Target, PTS sugar transporter subunit IIB from Intestinibaculum porci (possibly one domain of it): MIKIMLCCGAGMSSSLLVTKMQQAASDMNEDVEIWANPISEVVEHPEVDVILLGPQIQYAQKSTQKIVGKDIPVINIDFRSYGRMDGASVLKAALKAYRTIHE

Starting nanobody: QVQLQESGGGLVQSGGSLRLSCAASRNVIRRFTVGWYRQAPGNQRELVASITTGGITDYVDSVKGRFTISRDIAENTVYLQMNSLNPEDTAVYYCKGVWRLYDGDVEYWGKGTQVTVSS

This is the structural model for those sequences.
């Protein structure tokens, strides 16, 4: 089961995008766990396989990647996919990042 | 929440063997340097054996040749095989996992398991 954590900026709605991603995972028969946390909690989740950053905090990608190390890909959510709440596209990007470092 | 749980302790006669297990939640053993520590009454907690994320093991001199640390990434568990036990090995044994991060380590401790070696 691939564990995906979404971090969004304060006041941004992450719950809808998580729900859309969970629905896409069900539709694609992907075995995933998807949740959201503030970016400050990234060091509390050694179980995570992929970290997704919302558009408002994309500036944190390099520092977060450095902190957690190379085994946990940290990727920015595409701005257009975020605006459309396109859970399928966001999920596919997360899975690709995971599978790229594990194949 | 990440949790570590030790098991396999108990009462054993001198010269006997025990195998301790440290099971982790949430598939995290692959991310940790794991150590076994022990604490006898009135003493400080001391490192006994460790295994790095790369699988490199280390032991305190008093247990070399008698104890073996190993791990099973697929079962998310670390083991301590303890052979040729003597009464001086009597202690509470703790599992510690360390997640190394760029700006500091995060440590996790189990609750401990009692090992008692009788004469």
């Amino acid at each position: 089961m691939i564990k995906i954590m979404l971090c969004c900026g304060a006041g941004m709605s992450s719950s809808l995008l998580v729900t859309k991603m969970q629905q896409a995972a069900s539709d694609m028969n992907e075995d995933v766990e998807i949740w959201a946390n503030p970016i400050s909690e990234v060091v509390e989740h050694p179980e995570v396989d992929v970290i997704l950053l919302g558009p408002q905090i994309q500036y944190a990608q390099k520092s977060t990647q450095k902190i957690v190390g190379k085994d946990i890909p940290v990727i920015n959510i595409d701005f257009r996919s975020y605006g459309r709440m396109d859970g399928a596209s966001v999920l596919k990007a997360a899975l690709k990042a995971y599978r790229t470092i594990h194949e | 929440q990440v949790q570590l749980q030790e098991s396999g302790g108990g009462l054993v006669q001198s010269g006997g063997s025990l195998r301790l297990s440290c099971a982790a939640s949430r598939n995290v053993i692959r991310r940790f340097t794991v150590g076994w520590y022990r604490q006898a009454p009135g003493n400080q907690r001391e490192l006994v054996a460790s295994i790095t994320t790369g699988g490199i093991t280390d032991y305190v001199d008093s247990v070399k040749g008698r104890f073996t640390i190993s791990r099973d990434i697929a079962e998310n568990t670390v083991y301590l095989q303890m052979n040729s036990l003597n009464p001086e090995d009597t202690a509470v044994y703790y599992c510690k996992g360390v997640w190394r991060l760029y700006d500091g380590d995060v440590e996790y401790w189990g609750k401990g398991t009692q090992v008692t070696v009788s004469s």

The site centered on the target's Pro46, in a loop beside the acidic Glu47 and Asp49, with Val43, Lys66 and Ile67 on nearby helices. The nanobody reached it mainly through its CDR1 and CDR3 loops. Numbering runs sequentially along each chain, without an antibody scheme. All structures and outcomes here were computed, and nothing was measured at the bench.

The starting nanobody served as the working design, and the first change to it was p.Val28Lys + p.Trp99Met. In CDR1, Val28 lay against the target's Pro46 and Glu47, while in CDR3, Trp99 covered the target's Val43, His45 and Pro46. The design ranked far worse, and the model could not place it reliably. Flexible methionine may be a poor substitute for a broad ring, though the lysine could equally have been responsible.

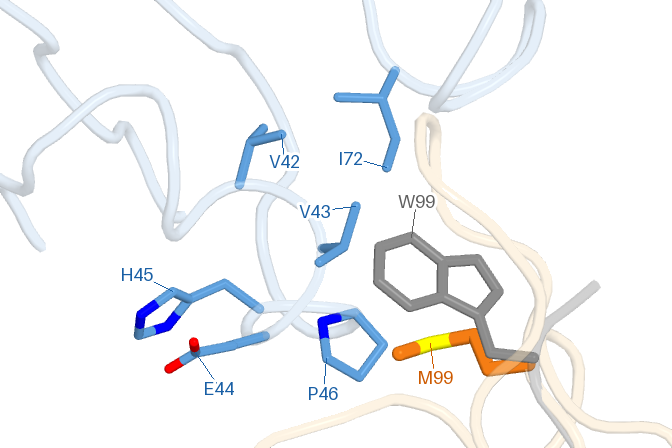
The p.Trp99Met edit, laid onto the earlier pose near target Val43, His45 and Pro46, with the old side chain gray, the new one orange and target residues blue. Each close-up shows one of several predicted models, with close polar atoms joined by dashes; the text follows the consensus of the predictions, so the two can differ.

Next came p.Trp99Lys + p.Tyr108Asn, replacing two CDR3 aromatics that both touched the target's Pro46. The modelled interface deteriorated sharply, leaving no dependable pose. Aromatic faces sit well against proline rings, and two polar replacements probably removed much of that cover, although their effects could not be separated.

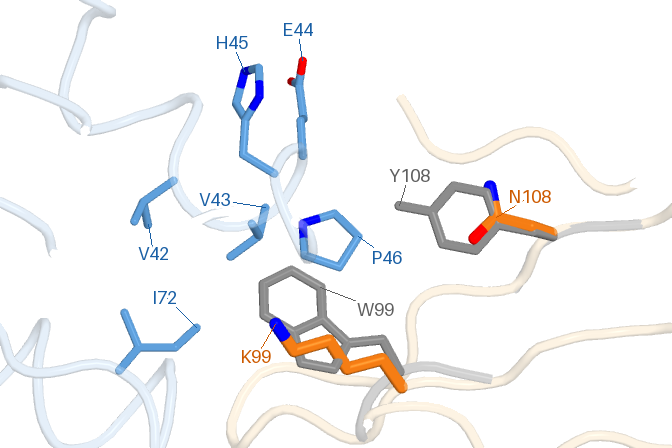
The p.Trp99Lys + p.Tyr108Asn edits, laid onto the earlier pose beside target Val43, His45 and Pro46.

On its own, p.Tyr108Gly removed the tyrosine side chain resting on the target's Pro46. This design came out far behind in the prediction, with its position on the target uncertain. That suggests the ring mattered, although glycine may also have loosened the backbone.

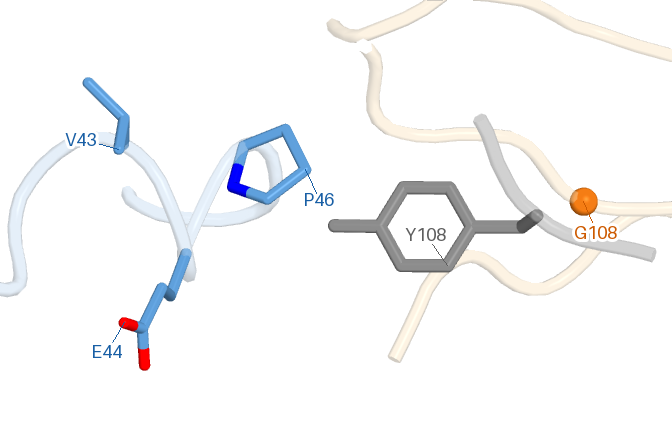
The p.Tyr108Gly edit with target Val43, Glu44 and Pro46.

With p.Leu101Phe, an aromatic ring replaced the CDR3 leucine that met the target's Val43. It ranked much worse, and no convincing complex emerged. Both side chains are hydrophobic, so the likely problem was shape: a rigid ring may not fit where a branched leucine did.

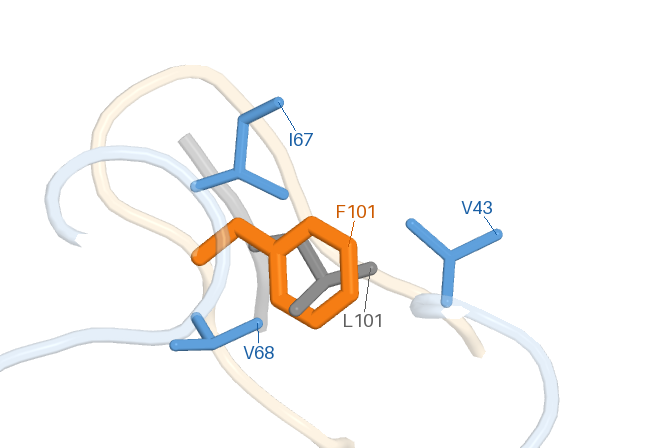
The p.Leu101Phe edit near target Val43, Ile67 and Val68.

In CDR1, p.Arg30Tyr replaced an arginine that formed a salt bridge with the target's Asp49. The design fell far behind in the prediction and had no reliable placement. Neutral tyrosine cannot supply an ion pair, which plausibly explains the loss.

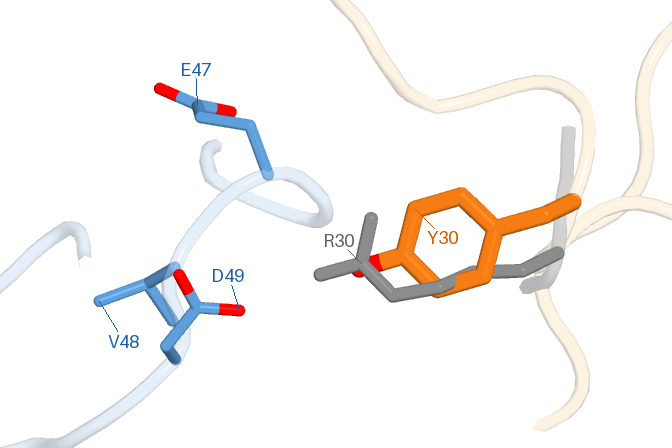
The p.Arg30Tyr edit beside target Glu47, Val48 and Asp49.

The pair p.Val28Leu + p.Arg31Asp enlarged the valine beside the target's Pro46 and Glu47 and reversed a CDR1 charge. Arg31 had hydrogen-bonded to the target backbone at Pro46 and Val48, formed a salt bridge with Asp49 and leaned on Ile72. The modelled interface deteriorated badly, and the pose became uncertain. An aspartate facing the target's Asp49 would be expected to repel it, though the leucine may have contributed.

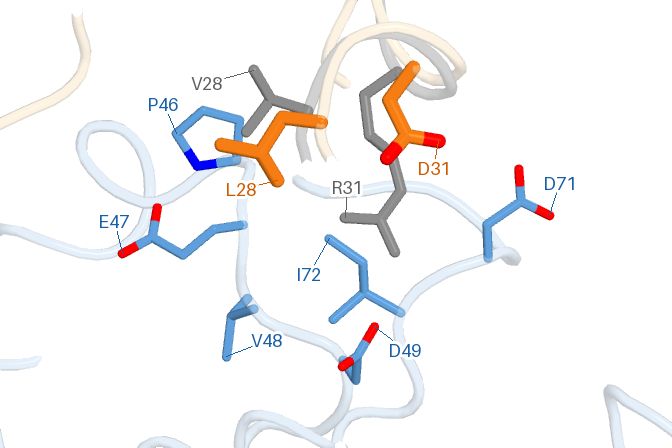
The p.Val28Leu + p.Arg31Asp edits, laid onto the earlier pose near target Pro46, Glu47, Asp49 and Ile72.

The design p.Arg26Lys + p.Tyr108Phe changed the CDR1 arginine that formed salt bridges with the target's Glu33 and Glu47, along with the tyrosine on its Pro46. It ranked about level with the working design, which stayed in place. Lys26 still lay along Glu47 and paired with its charge but lost Glu33, and Phe108 still touched Pro46. Apparently the Glu33 bridge and the tyrosine hydroxyl were dispensable while the positive charge and the ring remained.

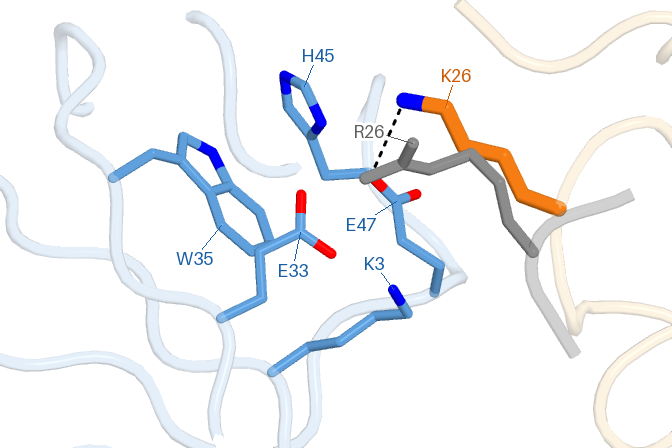
The p.Arg26Lys edit with target Glu33 and Glu47.

In p.Arg26Asn + p.Phe32Thr, the same arginine was exchanged, together with a CDR1 phenylalanine that contacted the target's Pro46. The result ranked far worse, without a trustworthy pose. Losing the charge near the target's glutamates or the ring beside its proline could each account for that.

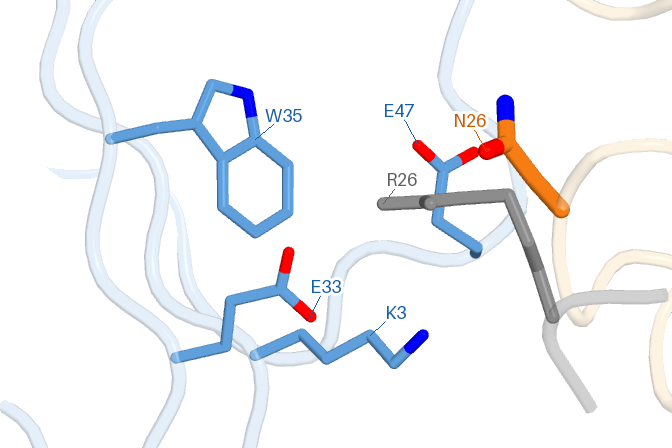
The p.Arg26Asn edit with target Lys3, Glu33 and Glu47.

Then p.Arg26Gly + p.Arg31Tyr replaced two arginines, one paired with the target's Glu33 and Glu47, the other with its Asp49 and loop backbone. This came out well behind in the prediction, and the model found no firm placement. CDR1 had probably lost too much of its charge match to the acidic surface, though neither edit could be singled out.

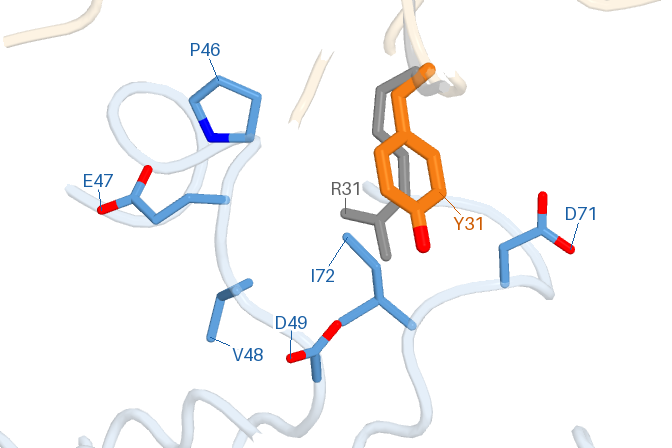
The p.Arg31Tyr edit, laid onto the earlier pose near target Pro46, Val48, Asp49 and Ile72.

Back in CDR3, p.Trp99Leu + p.Tyr102Arg changed the tryptophan over the target's Val43, His45 and Pro46, and a tyrosine lying against its Lys66 and Ile67. That tyrosine also hydrogen-bonded to Lys66 and shared a backbone-to-backbone hydrogen bond with Ile67. The modelled interface deteriorated greatly, with no settled pose. Leucine offers less surface than tryptophan, and arginine may be unwelcome beside the target's lysine.

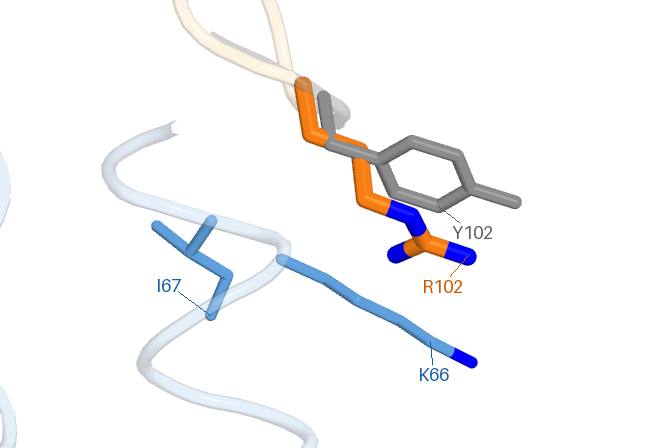
The p.Tyr102Arg edit beside target Lys66 and Ile67.

The edits p.Arg26Tyr + p.Val106Gln replaced the arginine bridging to the target's Glu33 and Glu47, and a CDR3 valine that only grazed its Val43. The design ranked worse, though the drop was less severe than most before it. Tyr26 rested against the target's Lys3 and Glu47 without any salt bridge, and Gln106 remained at the fringe of Val43. The missing charge is the likelier cause, but it was not isolated.

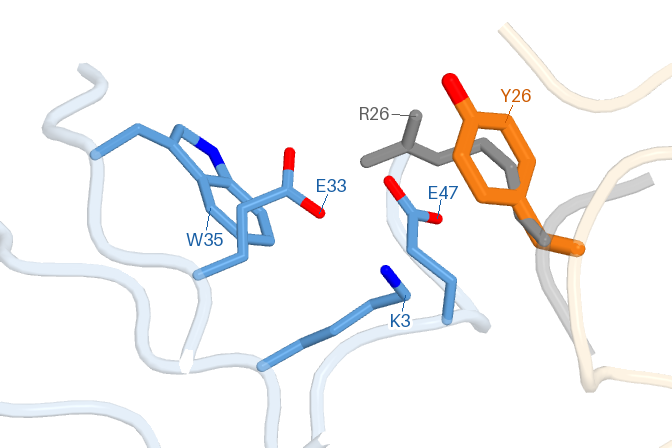
The p.Arg26Tyr edit with target Lys3, Glu33 and Glu47.

The single edit p.Arg31Asn put a short amide in place of the arginine that reached the target's Pro46, Val48, Asp49 and Ile72. It ranked far worse and could not be positioned with confidence. Asparagine can donate hydrogen bonds, but probably lacked the length and charge to engage backbone and carboxylate together.

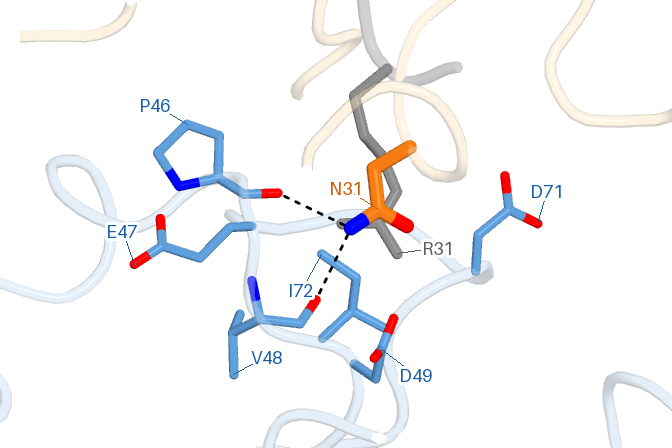
The p.Arg31Asn edit near target Pro46, Val48, Asp49 and Ile72.

With p.Trp99Leu + p.Tyr102Glu, the tryptophan over the target's Val43, His45 and Pro46 again became leucine, while the tyrosine at its Lys66 and Ile67 became acidic. The design came out far behind in the prediction, its pose unresolved. Neither charge at nanobody position 102 had worked alongside Leu99, so the cause could be the shared leucine, the lost tyrosine ring or both.

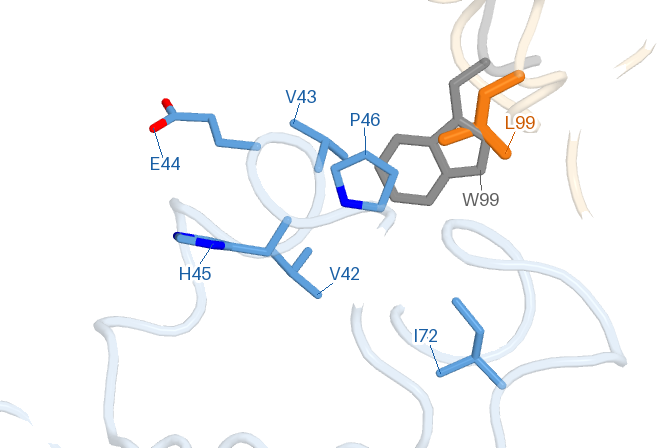
The p.Trp99Leu edit with target Val43, His45 and Pro46.

In CDR1, p.Val28Thr swapped a methyl group for a hydroxyl on the valine touching the target's Pro46 and Glu47. The modelled interface improved, and this became the working design. Thr28 touched the same residues, so the contacts did not explain the gain. Threonine keeps valine's compact, branched shape, and its polarity may better suit the edge of an acidic patch.

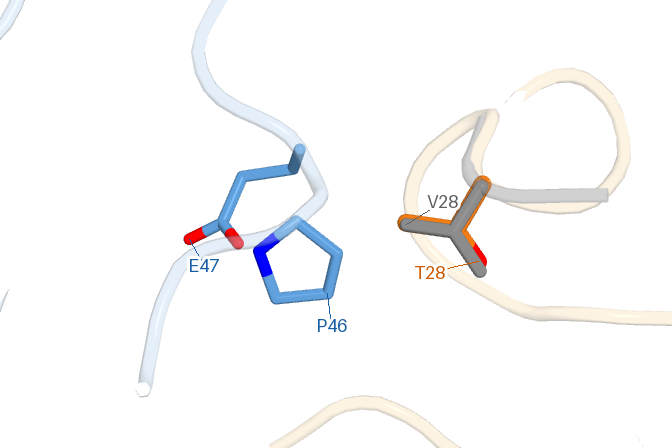
The p.Val28Thr edit against target Pro46 and Glu47.

On that background, p.Phe32Trp + p.Asp103Asn enlarged the ring against the target's Pro46 and neutralized a CDR3 aspartate that just brushed its Ile67. The design ranked much worse, with no credible placement. Tryptophan may have crowded the space around the proline, or the aspartate may have helped shape CDR3.

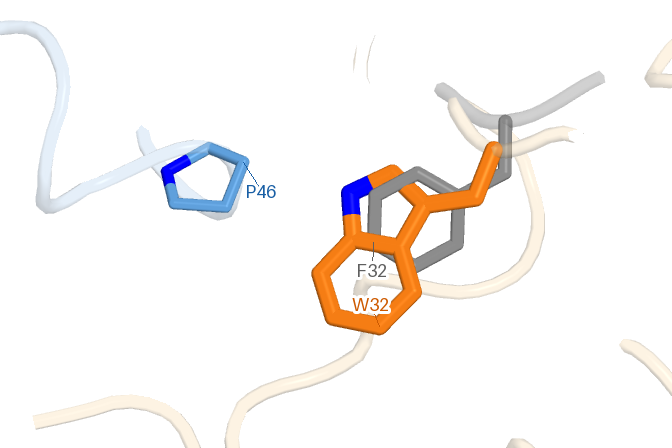
The p.Phe32Trp edit beside target Pro46.

The edit p.Thr28Lys put a long, positive side chain in place of the threonine at the target's Pro46 and Glu47. It fell far behind the working design in the prediction, and the pose was no longer dependable. A nearby glutamate was evidently not enough to make lysine suitable. With valine tolerated and threonine preferred, this position seems to need something compact.

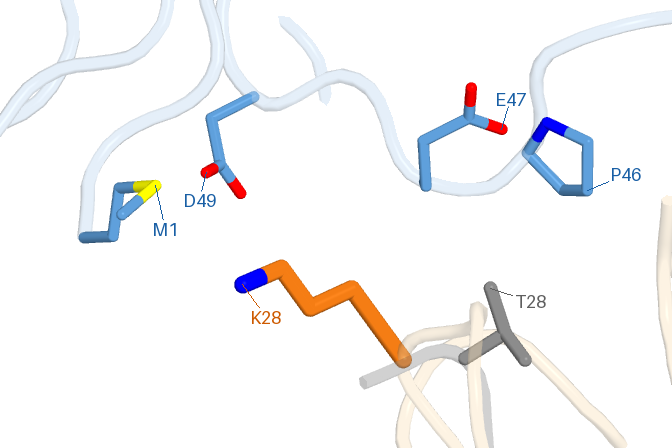
The p.Thr28Lys edit near target Pro46, Glu47 and Asp49.

The design p.Asp58Lys + p.Val106Arg changed a CDR2 aspartate with no consistent target contact and the valine at the fringe of the target's Val43. It came out ahead in the prediction, and both edits joined Thr28 in the working design. Arg106 now lay against Val43, Lys58 still had no lasting contact, and the nanobody's Arg26 gained a contact with the target's Lys3. Arginine's long stem may have supplied extra packing, and the added positive charge may have suited the acidic site, but neither edit was tested alone.

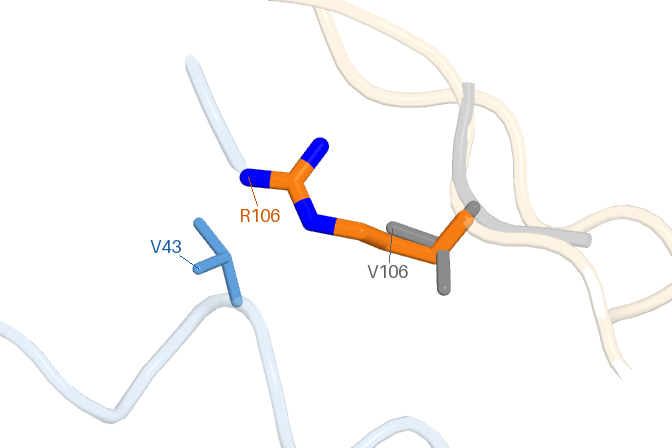
The p.Val106Arg edit beside target Val43.

Next, p.Phe32Tyr + p.Tyr108Leu altered two rings that both touched the target's Pro46. The modelled interface deteriorated sharply. Tyr32 kept its contact with the proline, but Leu108 had no stable hold on the target. Elsewhere, the nanobody's Arg30 gained a hydrogen bond to the target's Glu47 backbone, and its Arg26 lost touch with Lys3. A need for an aromatic at position 108 would fit every variant tried there, although Tyr32 may share the blame.

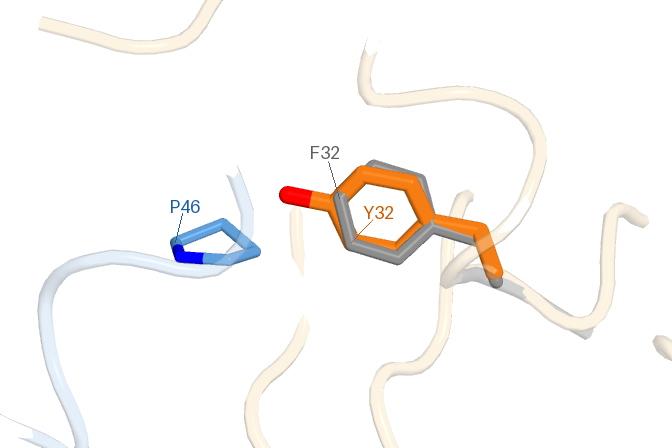
The p.Phe32Tyr edit against target Pro46.

The edit p.Arg31Tyr returned, this time alone. In the working design, the arginine bonded to the target backbone at Pro46 and Val48, paired with Asp49 and lay against Pro46 and Ile72. The design ranked far worse, and the model could not settle on a pose. As with asparagine, the likely reason was that tyrosine cannot combine a positive charge with arginine's spread of hydrogen-bond donors.

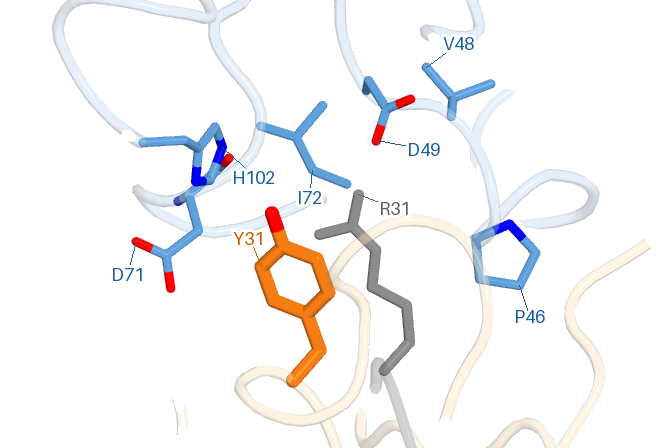
The p.Arg31Tyr edit with the target's Pro46, Val48, Asp49, Ile72 and His102.

The best design overall carried p.Val28Thr + p.Asp58Lys + p.Val106Arg. It ranked far better than the starting nanobody, with a confidently predicted interface.

Its sequence: QVQLQESGGGLVQSGGSLRLSCAASRNTIRRFTVGWYRQAPGNQRELVASITTGGITKYVDSVKGRFTISRDIAENTVYLQMNSLNPEDTAVYYCKGVWRLYDGDREYWGKGTQVTVSS

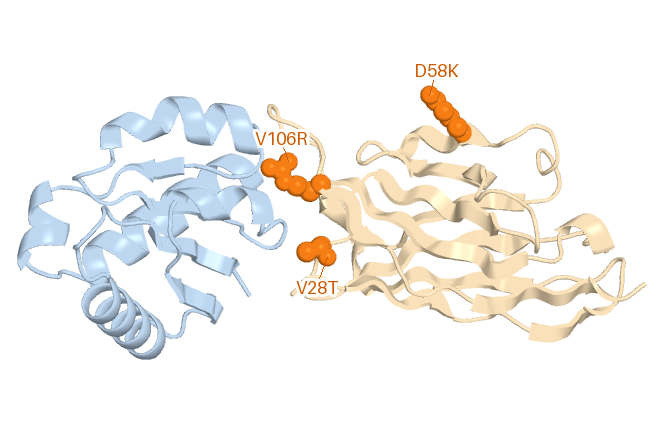
The whole final complex, with the target pale blue, the nanobody pale orange and the side chains that differ from the start as orange spheres.

Against this target, the predictions favor positive charge along the acidic loop and an aromatic surround for Pro46. On the nanobody, that means keeping Arg31 for the target's backbone and Asp49, Arg30 for that same aspartate, and arginine or lysine at position 26 for Glu47. The ring at position 108 can apparently be tyrosine or phenylalanine. The nanobody's Phe32, Trp99 and Tyr102 also look worth keeping, the last for the target's Lys66 and Ile67, although each was only changed alongside another edit.

The predictions also favor compact threonine at nanobody position 28, leucine at 101 against the target's Val43, and Arg106 together with Lys58. They count against neutralizing the CDR1 arginines, stripping rings from around the target's Pro46, and putting lysine at 28 or phenylalanine at 101, where fit seems to matter more than added charge or bulk.